Mutations in a nanobody modelled against a bacterial DUF1330 protein

The starting design was a 115-residue nanobody that sat on a largely loop-covered face of a bacterial DUF1330 domain-containing protein. All structures here were computer models of the pair, and every binding outcome was predicted from them rather than measured.

Target sequence: MDKAVYFISGHLDLTAQEFEQHYAPAIDQALRNQAGFVIGDASGADKLAQDYLFGKSNAVTVYHMFDTPRNNPGFPTQSGFTSDNQRDKQMTADSTCDIAWVRPGREKSGTARSLARRGGGFNV

Starting nanobody sequence: QLQLVESGGGLVQAGGSMRLSCAASRNVTSGWTGWHRQAPGKQRELVAKIGTRYIYYADSVKGRFTISRDNTKNTVYLQMNSLKVEDTAVYYCAAGVTPPFDAYWGQGTQVTVSS

Structure prediction before any mutation:
């Protein structure tokens, strides 16, 4: 069967503590299963995930708009998108499941919208 | 496609130094390149990885090994100082420069550290 590929997404202001609590365990499980990862280039969750994965996995692609990513430690990139929505749809299409956390009270965030696109719940 | 060719391995006495080179058939500066090693009976492990912004070293080699890249020669180096017997392994160059997730790998070069 095809290897799982996780779309990591989350809040732009995610803290390191929130990352350790809500992201690191799920990422560690995905690493044990040799999963791939697709991640954006934003601050917060994206950057924390990029930094966490750089010494742990080669199977990561960073998606961004414009000429260069805002953040990327050195993973291969996919670009050429004309909108955030186009990029995020491609990331959903290039992945099989999500790692994301919607902070209570943020049910209208971009993170929640991305989870809804695949039809999954919140707070994985 | 991308070909990676390692060189510089061989026999060295403990405490000595050795430099590995990895020549890439084309530009690899848009992603990461790095060195992995596999000792007999062990799983392949990441030794050092250089990206567009960050460098990573395994704890077992920090302070002793230095990874560098010469972009004009499409070559990545691993300078290994203060070598120990446990550094004995086949060293593989690897690179990830384009999606999707598969890395390109070299054939490996043997490093043997004698006591």
């Amino acid at each position: 069967m095809d290897k799982a590929v996780y779309f990591i997404s989350g809040h732009l202001d995610l803290t390191a503590q929130e990352f350790e609590q809500h992201y690191a365990p799920a990422i560690d499980q995905a690493l044990r299963n040799q999963a791939g990862f697709v991640i954006g280039d934003a601050s917060g969750a994206d950057k924390l995930a990029q930094d966490y994965l750089f010494g742990k996995s080669n199977a990561v692609t960073v998606y961004h708009m414009f000429d260069t990513p805002r953040n990327n430690p050195g993973f291969p990139t996919q670009s050429g998108f004309t909108s955030d929505n186009q990029r995020d749809k491609q990331m959903t299409a290039d992945s099989t499941c999500d790692i994301a956390w919607v902070r209570p009270g943020r049910e209208k965030s971009g993170t929640a919208r991305s989870l809804a696109r695949r039809g999954g719940g919140f707070n994985v | 496609q991308l070909q990676l060719v390692e060189s510089g391995g061989g026999l060295v006495q403990a405490g000595g130094s050795m430099r590995l080179s990895c020549a890439a058939s084309r530009n690899v500066t848009s992603g990461w390149t790095g060195w992995h090693r596999q000792a007999p009976g062990k799983q392949r492990e990441l030794v050092a990885k250089i990206g567009t912004r960050y460098i990573y070293y395994a704890d077992s080699v920090k302070g002793r090994f230095t990874i560098s890249r010469d972009n004009t020669k499409n070559t990545v180096y691993l300078q290994m100082n203060s070598l120990k017997v446990e550094d004995t392994a086949v060293y593989y160059c690897a690179a990830g420069v384009t999606p999707p997730f598969d890395a390109y790998w070299g054939q490996g070069t043997q490093v043997t550290v004698s006591s």

Numbering runs sequentially along each chain, without an antibody scheme. In the binder's CDR2, Thr52, Arg53 and Tyr54 made backbone hydrogen bonds with target Pro73, while Lys49, Tyr54 and Tyr56 gathered around target Phe54. Trp32 of CDR1 lay against target Asn58 and Phe75, and framework Leu46 against target Gly55. In CDR3, Pro99 met target Thr61 and Thr77, and Phe101 rested on target Val5, Val38, Ala59 and Val60.

Round 1 put arginine in place of binder Tyr54, which hydrogen-bonded to target Lys47 and Asp51 and lay against target Phe54 and Pro73. The mutation was predicted to improve binding, and the variant became the working design. Arginine gave up the Lys47 bond, kept the Phe54 and Pro73 contacts, and formed a salt bridge with Asp51. Its positive charge probably suited that acidic helix residue, while its long stem supplied the packing of the lost ring.

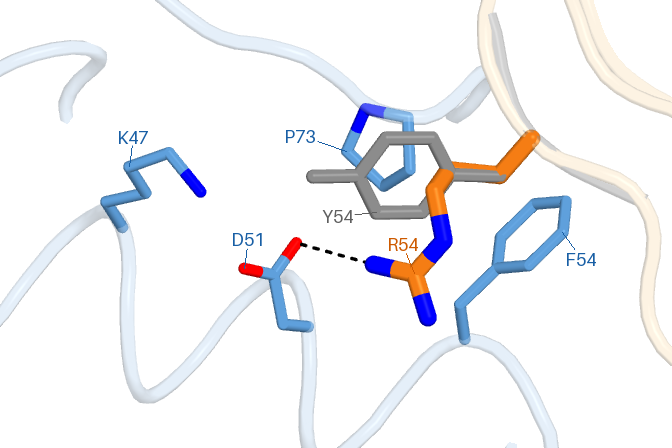
Arginine (orange) in place of binder Tyr54 (gray), with target Lys47, Asp51, Phe54 and Pro73 in blue. Dashes in these pictures mark polar contacts in a single prediction; a bond that most other predictions lack is treated as absent in the text.

Round 2 tried valine in place of CDR3 Thr98, which only grazed target Pro76. Predicted binding was essentially unchanged, and threonine stayed. Valine made the same slight contact, suggesting that the hydroxyl mattered little. Elsewhere, binder Trp32 and Pro99 gained contact with target Phe54 and Pro76, respectively, while binder Phe101 left target Gly36.

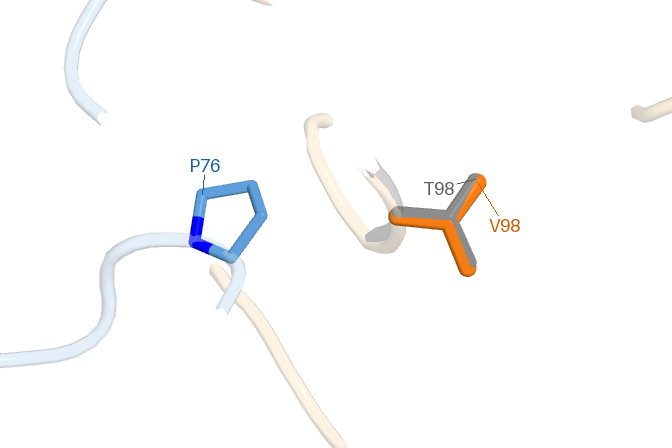
Valine in place of binder Thr98, beside target Pro76.

Round 3 introduced histidine in place of CDR1 Gly31, which lightly touched target Gly74. This was predicted to impair binding severely and was dropped. The variant could not be placed reliably on the target, so its contacts were unknown. A bulky ring may not have fitted there, or the loop may have needed glycine's backbone freedom.

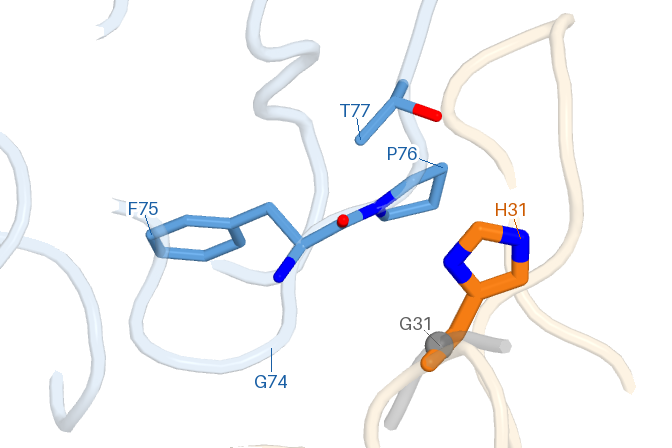
Histidine in place of binder Gly31, with target Gly74, Phe75, Pro76 and Thr77.

Round 4 put glycine in place of both Pro99 and Phe101 in CDR3. In the working design, the proline lay against target Thr77 and the phenylalanine against target Val5, Gly36, Phe37, Ala59 and Val60. The pair was predicted to impair binding greatly and was discarded. No dependable complex emerged, plausibly because two glycines removed nonpolar surface and loosened the loop.

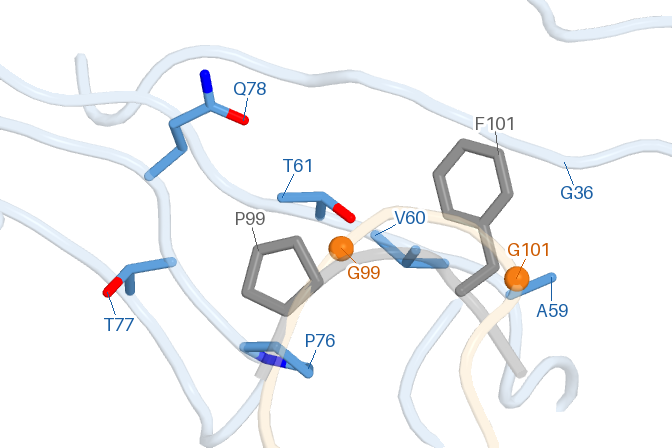
Glycines in place of binder Pro99 and Phe101, with target residues including Gly36, Ala59, Val60 and Thr77.

Round 5 changed the same two packing residues, with glycine in place of Pro99 and proline in place of Phe101. These mutations were predicted to impair binding and were not kept. Gly99 had no lasting contact, and Pro101 only brushed target Asn58 and Ala59. The setback was smaller than in round 4, perhaps because proline at 101 restrained the loop more than glycine did.

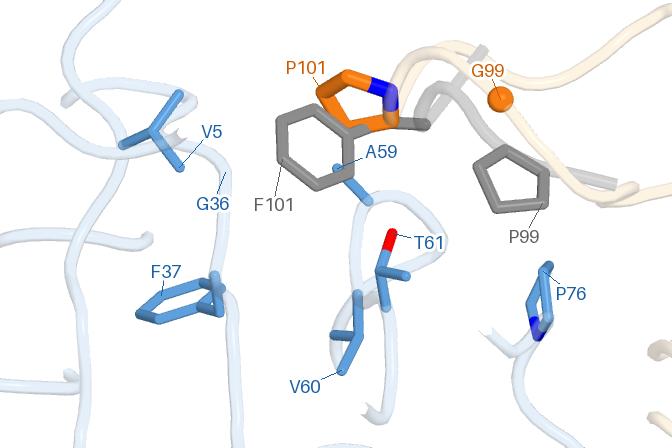
Glycine and proline in place of binder Pro99 and Phe101, with target residues including Val5, Phe37, Ala59 and Val60.

Round 6 tested alanine in place of CDR3 Val97, which had marginal contact with target Pro76. Binding was predicted to suffer, so valine remained. Alanine skimmed target Thr61 and Pro76, and binder Leu46 lost its contact with target Gly55. Valine may have supported the loop's shape, and through it the seating of the nanobody.

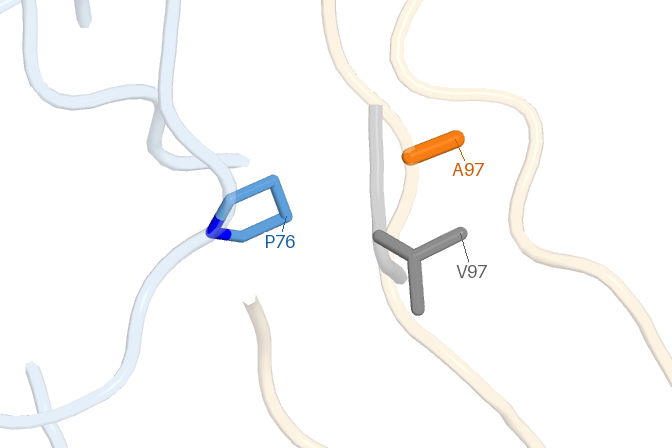
Alanine in place of binder Val97 near target Pro76, with the old binder laid onto the new pose.

Round 7 put glutamine in place of CDR2 Tyr56, whose ring rested on target Phe54 and Gly55. This single mutation was predicted to impair binding sharply and was rejected. The modelling gave no trustworthy arrangement of the pair. A flexible polar side chain was probably a poor substitute for a flat ring against the target's phenylalanine and exposed backbone.

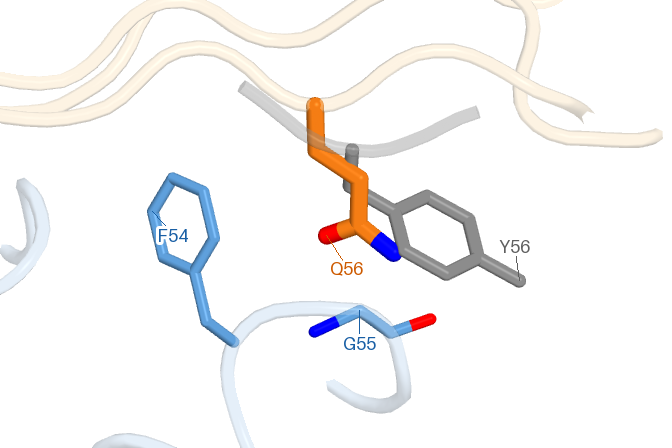
Glutamine in place of binder Tyr56, with target Phe54 and Gly55.

Round 8 combined proline in place of CDR2 Thr52 with serine in place of CDR3 Ala103. Thr52 made a backbone hydrogen bond with target Pro73 and touched target Gly74, whereas Ala103 had no consistent contact. The pair was predicted to impair binding heavily and was set aside, its placement uncertain. Proline lacks an amide hydrogen and restricts the backbone, making it the likelier cause, although neither mutation was tested alone.

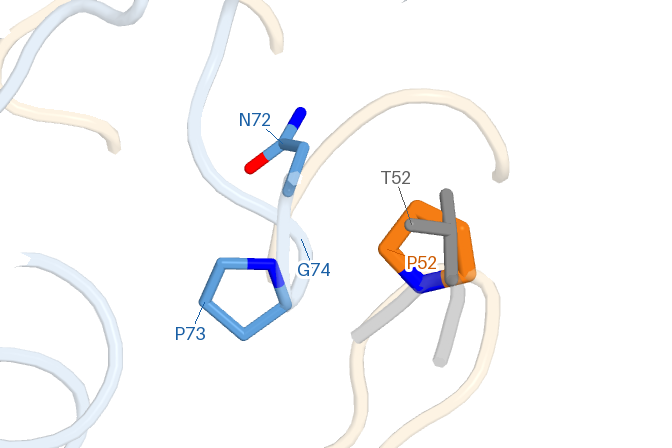
Proline in place of binder Thr52, laid onto the earlier pose beside target Asn72, Pro73 and Gly74.

Round 9 brought asparagine in place of CDR1 Thr29, which had no regular target partner, and glycine in place of CDR3 Thr98, at the edge of target Pro76. Together they were predicted to impair binding, and neither was retained. Contacts at both positions were unchanged, though binder Phe101 lost target Gly36. That loss had also occurred harmlessly in round 2, so the contacts did not explain the result.

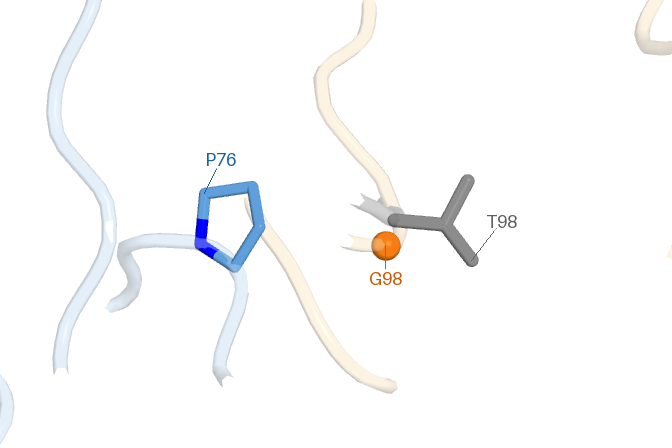
Glycine in place of binder Thr98, beside target Pro76.

Round 10 restored tyrosine in place of binder Arg54, the salt-bridge partner of target Asp51, and added methionine in place of CDR3 Gly96, which grazed target Pro76. The combination was predicted to impair binding severely and was dropped. No reliable binding position was found. Since the starting design had formed an interface with Tyr54, crowding by methionine probably added to the cost of removing the charge.

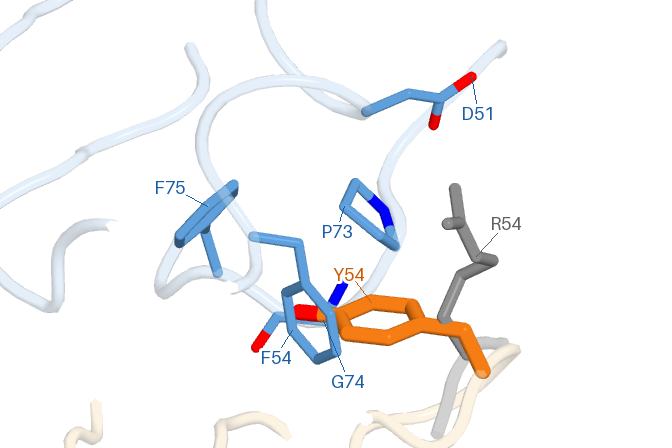
Tyrosine in place of binder Arg54, laid onto the earlier pose near target Asp51, Phe54 and Pro73.

Round 11 tried histidine in place of CDR2 Arg53, which lay against target Pro73 and hydrogen-bonded to the backbone of target Pro69 and Arg70. Binding was predicted to stay about level, and arginine was retained. Histidine lost the bonds to Pro69 and Arg70 but kept both the packing and the backbone bond with Pro73, which therefore seemed the more important contacts.

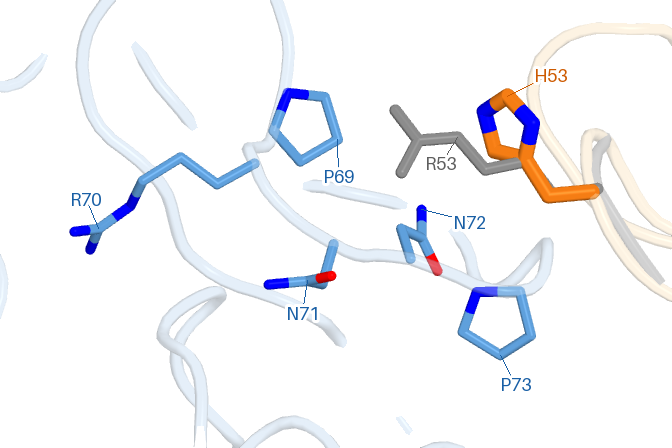
Histidine in place of binder Arg53, with the target loop from Pro69 to Pro73.

Round 12 paired threonine in place of CDR1 Val28, which made no sustained contact, with serine in place of CDR3 Thr98, which brushed target Pro76. The two were predicted to improve binding and entered the working design. Thr28 still had no stable partner, and Ser98 still only brushed Pro76. The contacts offered no explanation, and neither mutation could be credited separately.

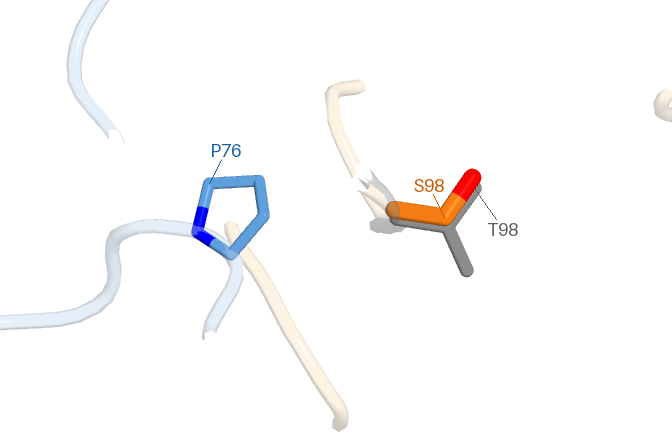
Serine in place of binder Thr98, beside target Pro76.

Round 13 put lysine in place of Gly51 and histidine in place of Thr52, both in CDR2. The glycine lightly touched target Phe54, Pro73 and Gly74, and the threonine shared a backbone bond with Pro73. These mutations were predicted to impair binding greatly and were discarded. The complex could not be modelled with confidence. Larger side chains may have prevented the two backbones from approaching closely.

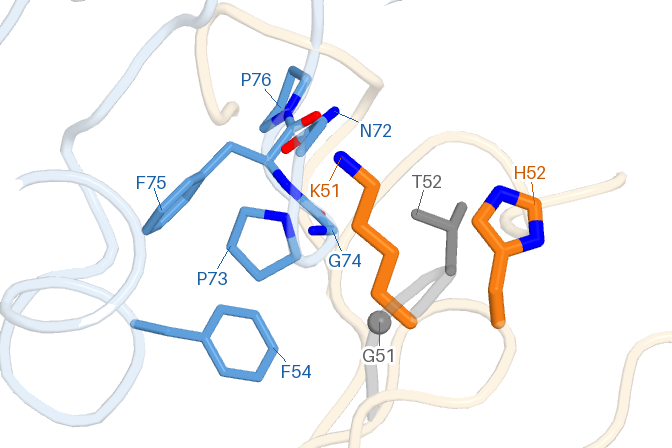
Lysine and histidine in place of binder Gly51 and Thr52, laid onto the earlier pose near target Phe54, Pro73 and Gly74.

Round 14 tested lysine in place of binder Arg54, which paired with target Asp51, and serine in place of binder Gly96, at the fringe of target Pro76. The pair was predicted to impair binding and was not adopted. Lysine preserved the salt bridge, packing and backbone bond, and serine kept the faint Pro76 contact. The contacts thus left the loss unexplained, though either arginine's broader charged group or glycine's compactness could have mattered.

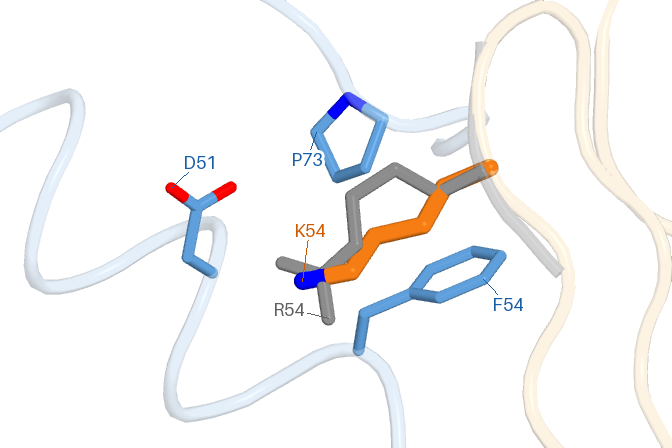
Lysine in place of binder Arg54, with target Asp51, Phe54 and Pro73.

Round 15 introduced serine in place of binder Arg53, which contacted target Pro69, Arg70 and Pro73, and arginine in place of binder Gly96, close to target Pro76. This was predicted to impair binding sharply, and the working design stood. The variant had no well-defined placement. Each variant replacing Gly96 had fared worse, especially with a long side chain, which suggested limited room there, although a second mutation was always present.

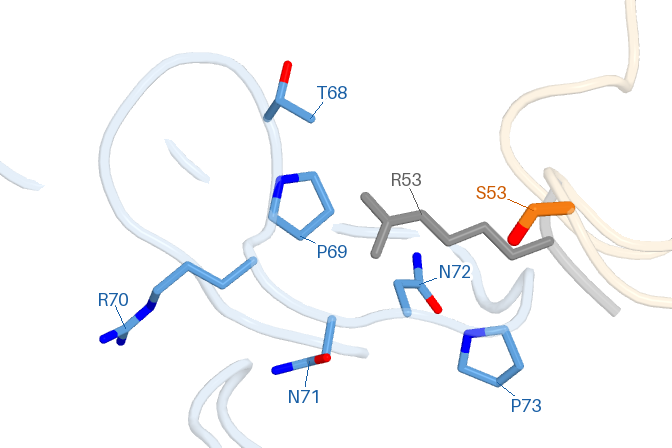
Serine in place of binder Arg53, laid onto the earlier pose beside the target loop from Thr68 to Pro73.

Round 16 put valine in place of Ser98 and leucine in place of Pro100, both in CDR3. The serine skimmed target Pro76, and the proline had no persistent contact. The mutations were predicted to improve binding and were carried forward. Val98 remained peripheral, but Leu100 made a backbone hydrogen bond to target Thr61 and lay against target Asp94. Binder Trp32 gained packing against target Gly74 and framework His36 bonded to target Asn58, while binder Phe101 left target Val5, Gly36 and Phe37. Replacing proline frees a backbone amide, which may have allowed the bond to the target strand, but its contribution was not isolated.

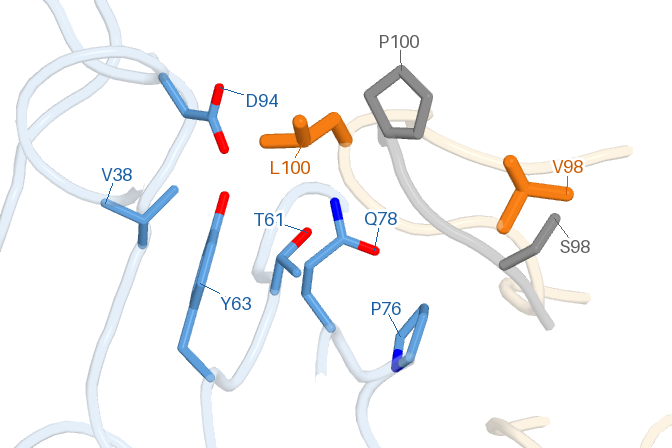
Valine and leucine in place of binder Ser98 and Pro100, with target residues including Thr61, Tyr63, Pro76 and Asp94.

Round 17 tried leucine in place of CDR3 Pro99, which now nestled against target Thr61, Thr77 and Gln78. It was predicted to impair binding heavily and was rejected. Leucine kept only the Thr61 contact, and neighbouring Leu100 lost target Asp94. The compact proline ring probably both fitted this surface and held the next residue in position.

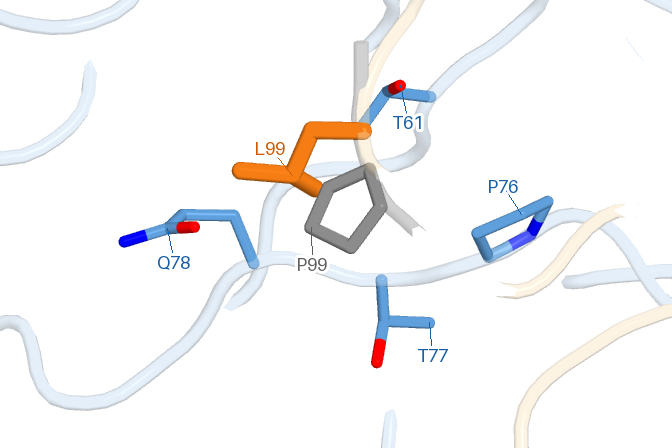
Leucine in place of binder Pro99, with target Thr61, Pro76, Thr77 and Gln78.

Round 18 put tryptophan in place of both Lys49 and Thr52 in CDR2. The lysine hydrogen-bonded to target Asn58 and the backbone of target Phe54 and Ser57, and the threonine's backbone bonded to target Pro73. The pair was predicted to impair binding severely and was dropped. No credible complex resulted. Losing lysine's bonds, crowding the interface with large rings, or both may have been responsible.

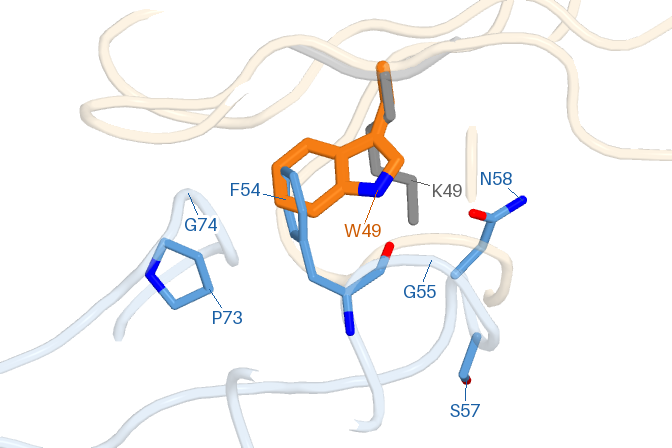
Tryptophan in place of binder Lys49, laid onto the earlier pose near target Phe54, Ser57 and Asn58.

The best design overall came from round 16. It carried threonine in place of Val28, arginine in place of Tyr54, valine in place of Thr98 and leucine in place of Pro100. Its interface was modelled with confidence, and it was predicted to bind far better than the starting design.

Final nanobody sequence: QLQLVESGGGLVQAGGSMRLSCAASRNTTSGWTGWHRQAPGKQRELVAKIGTRRIYYADSVKGRFTISRDNTKNTVYLQMNSLKVEDTAVYYCAAGVVPLFDAYWGQGTQVTVSS

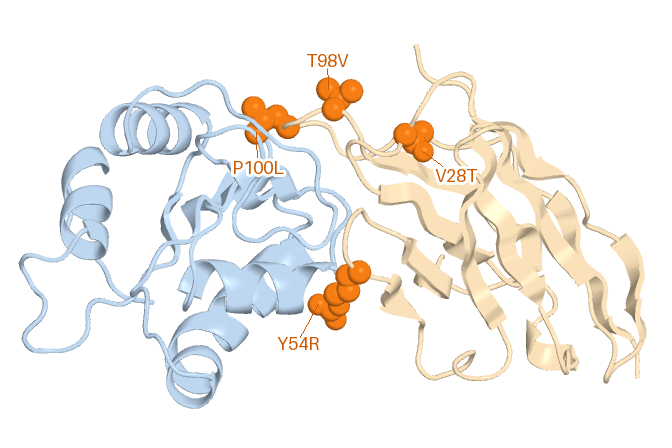
The final complex, with the target pale blue, the binder pale orange and side chains that differ from the start as orange spheres.

Against this target, the predictions favored a CDR2 with arginine at 54 to pair with target Asp51, an aromatic ring at 56 against target Phe54, and a backbone running close to target Pro73. Binder Lys49 supplied hydrogen bonds and Trp32 broad packing, though neither was tested alone. In CDR3, they favored proline at 99 and valine over alanine at 97, with leucine at 100, alongside valine at 98, reaching target Thr61 and Asp94. Binder positions 53 and 98 tolerated some variation. The predictions argued against histidine at binder position 31 and against stripping the side chains from 99 and 101 together. On the weaker evidence of paired mutations, they also argued against bulk at binder positions 49, 51, 52 and 96, and against proline at 52.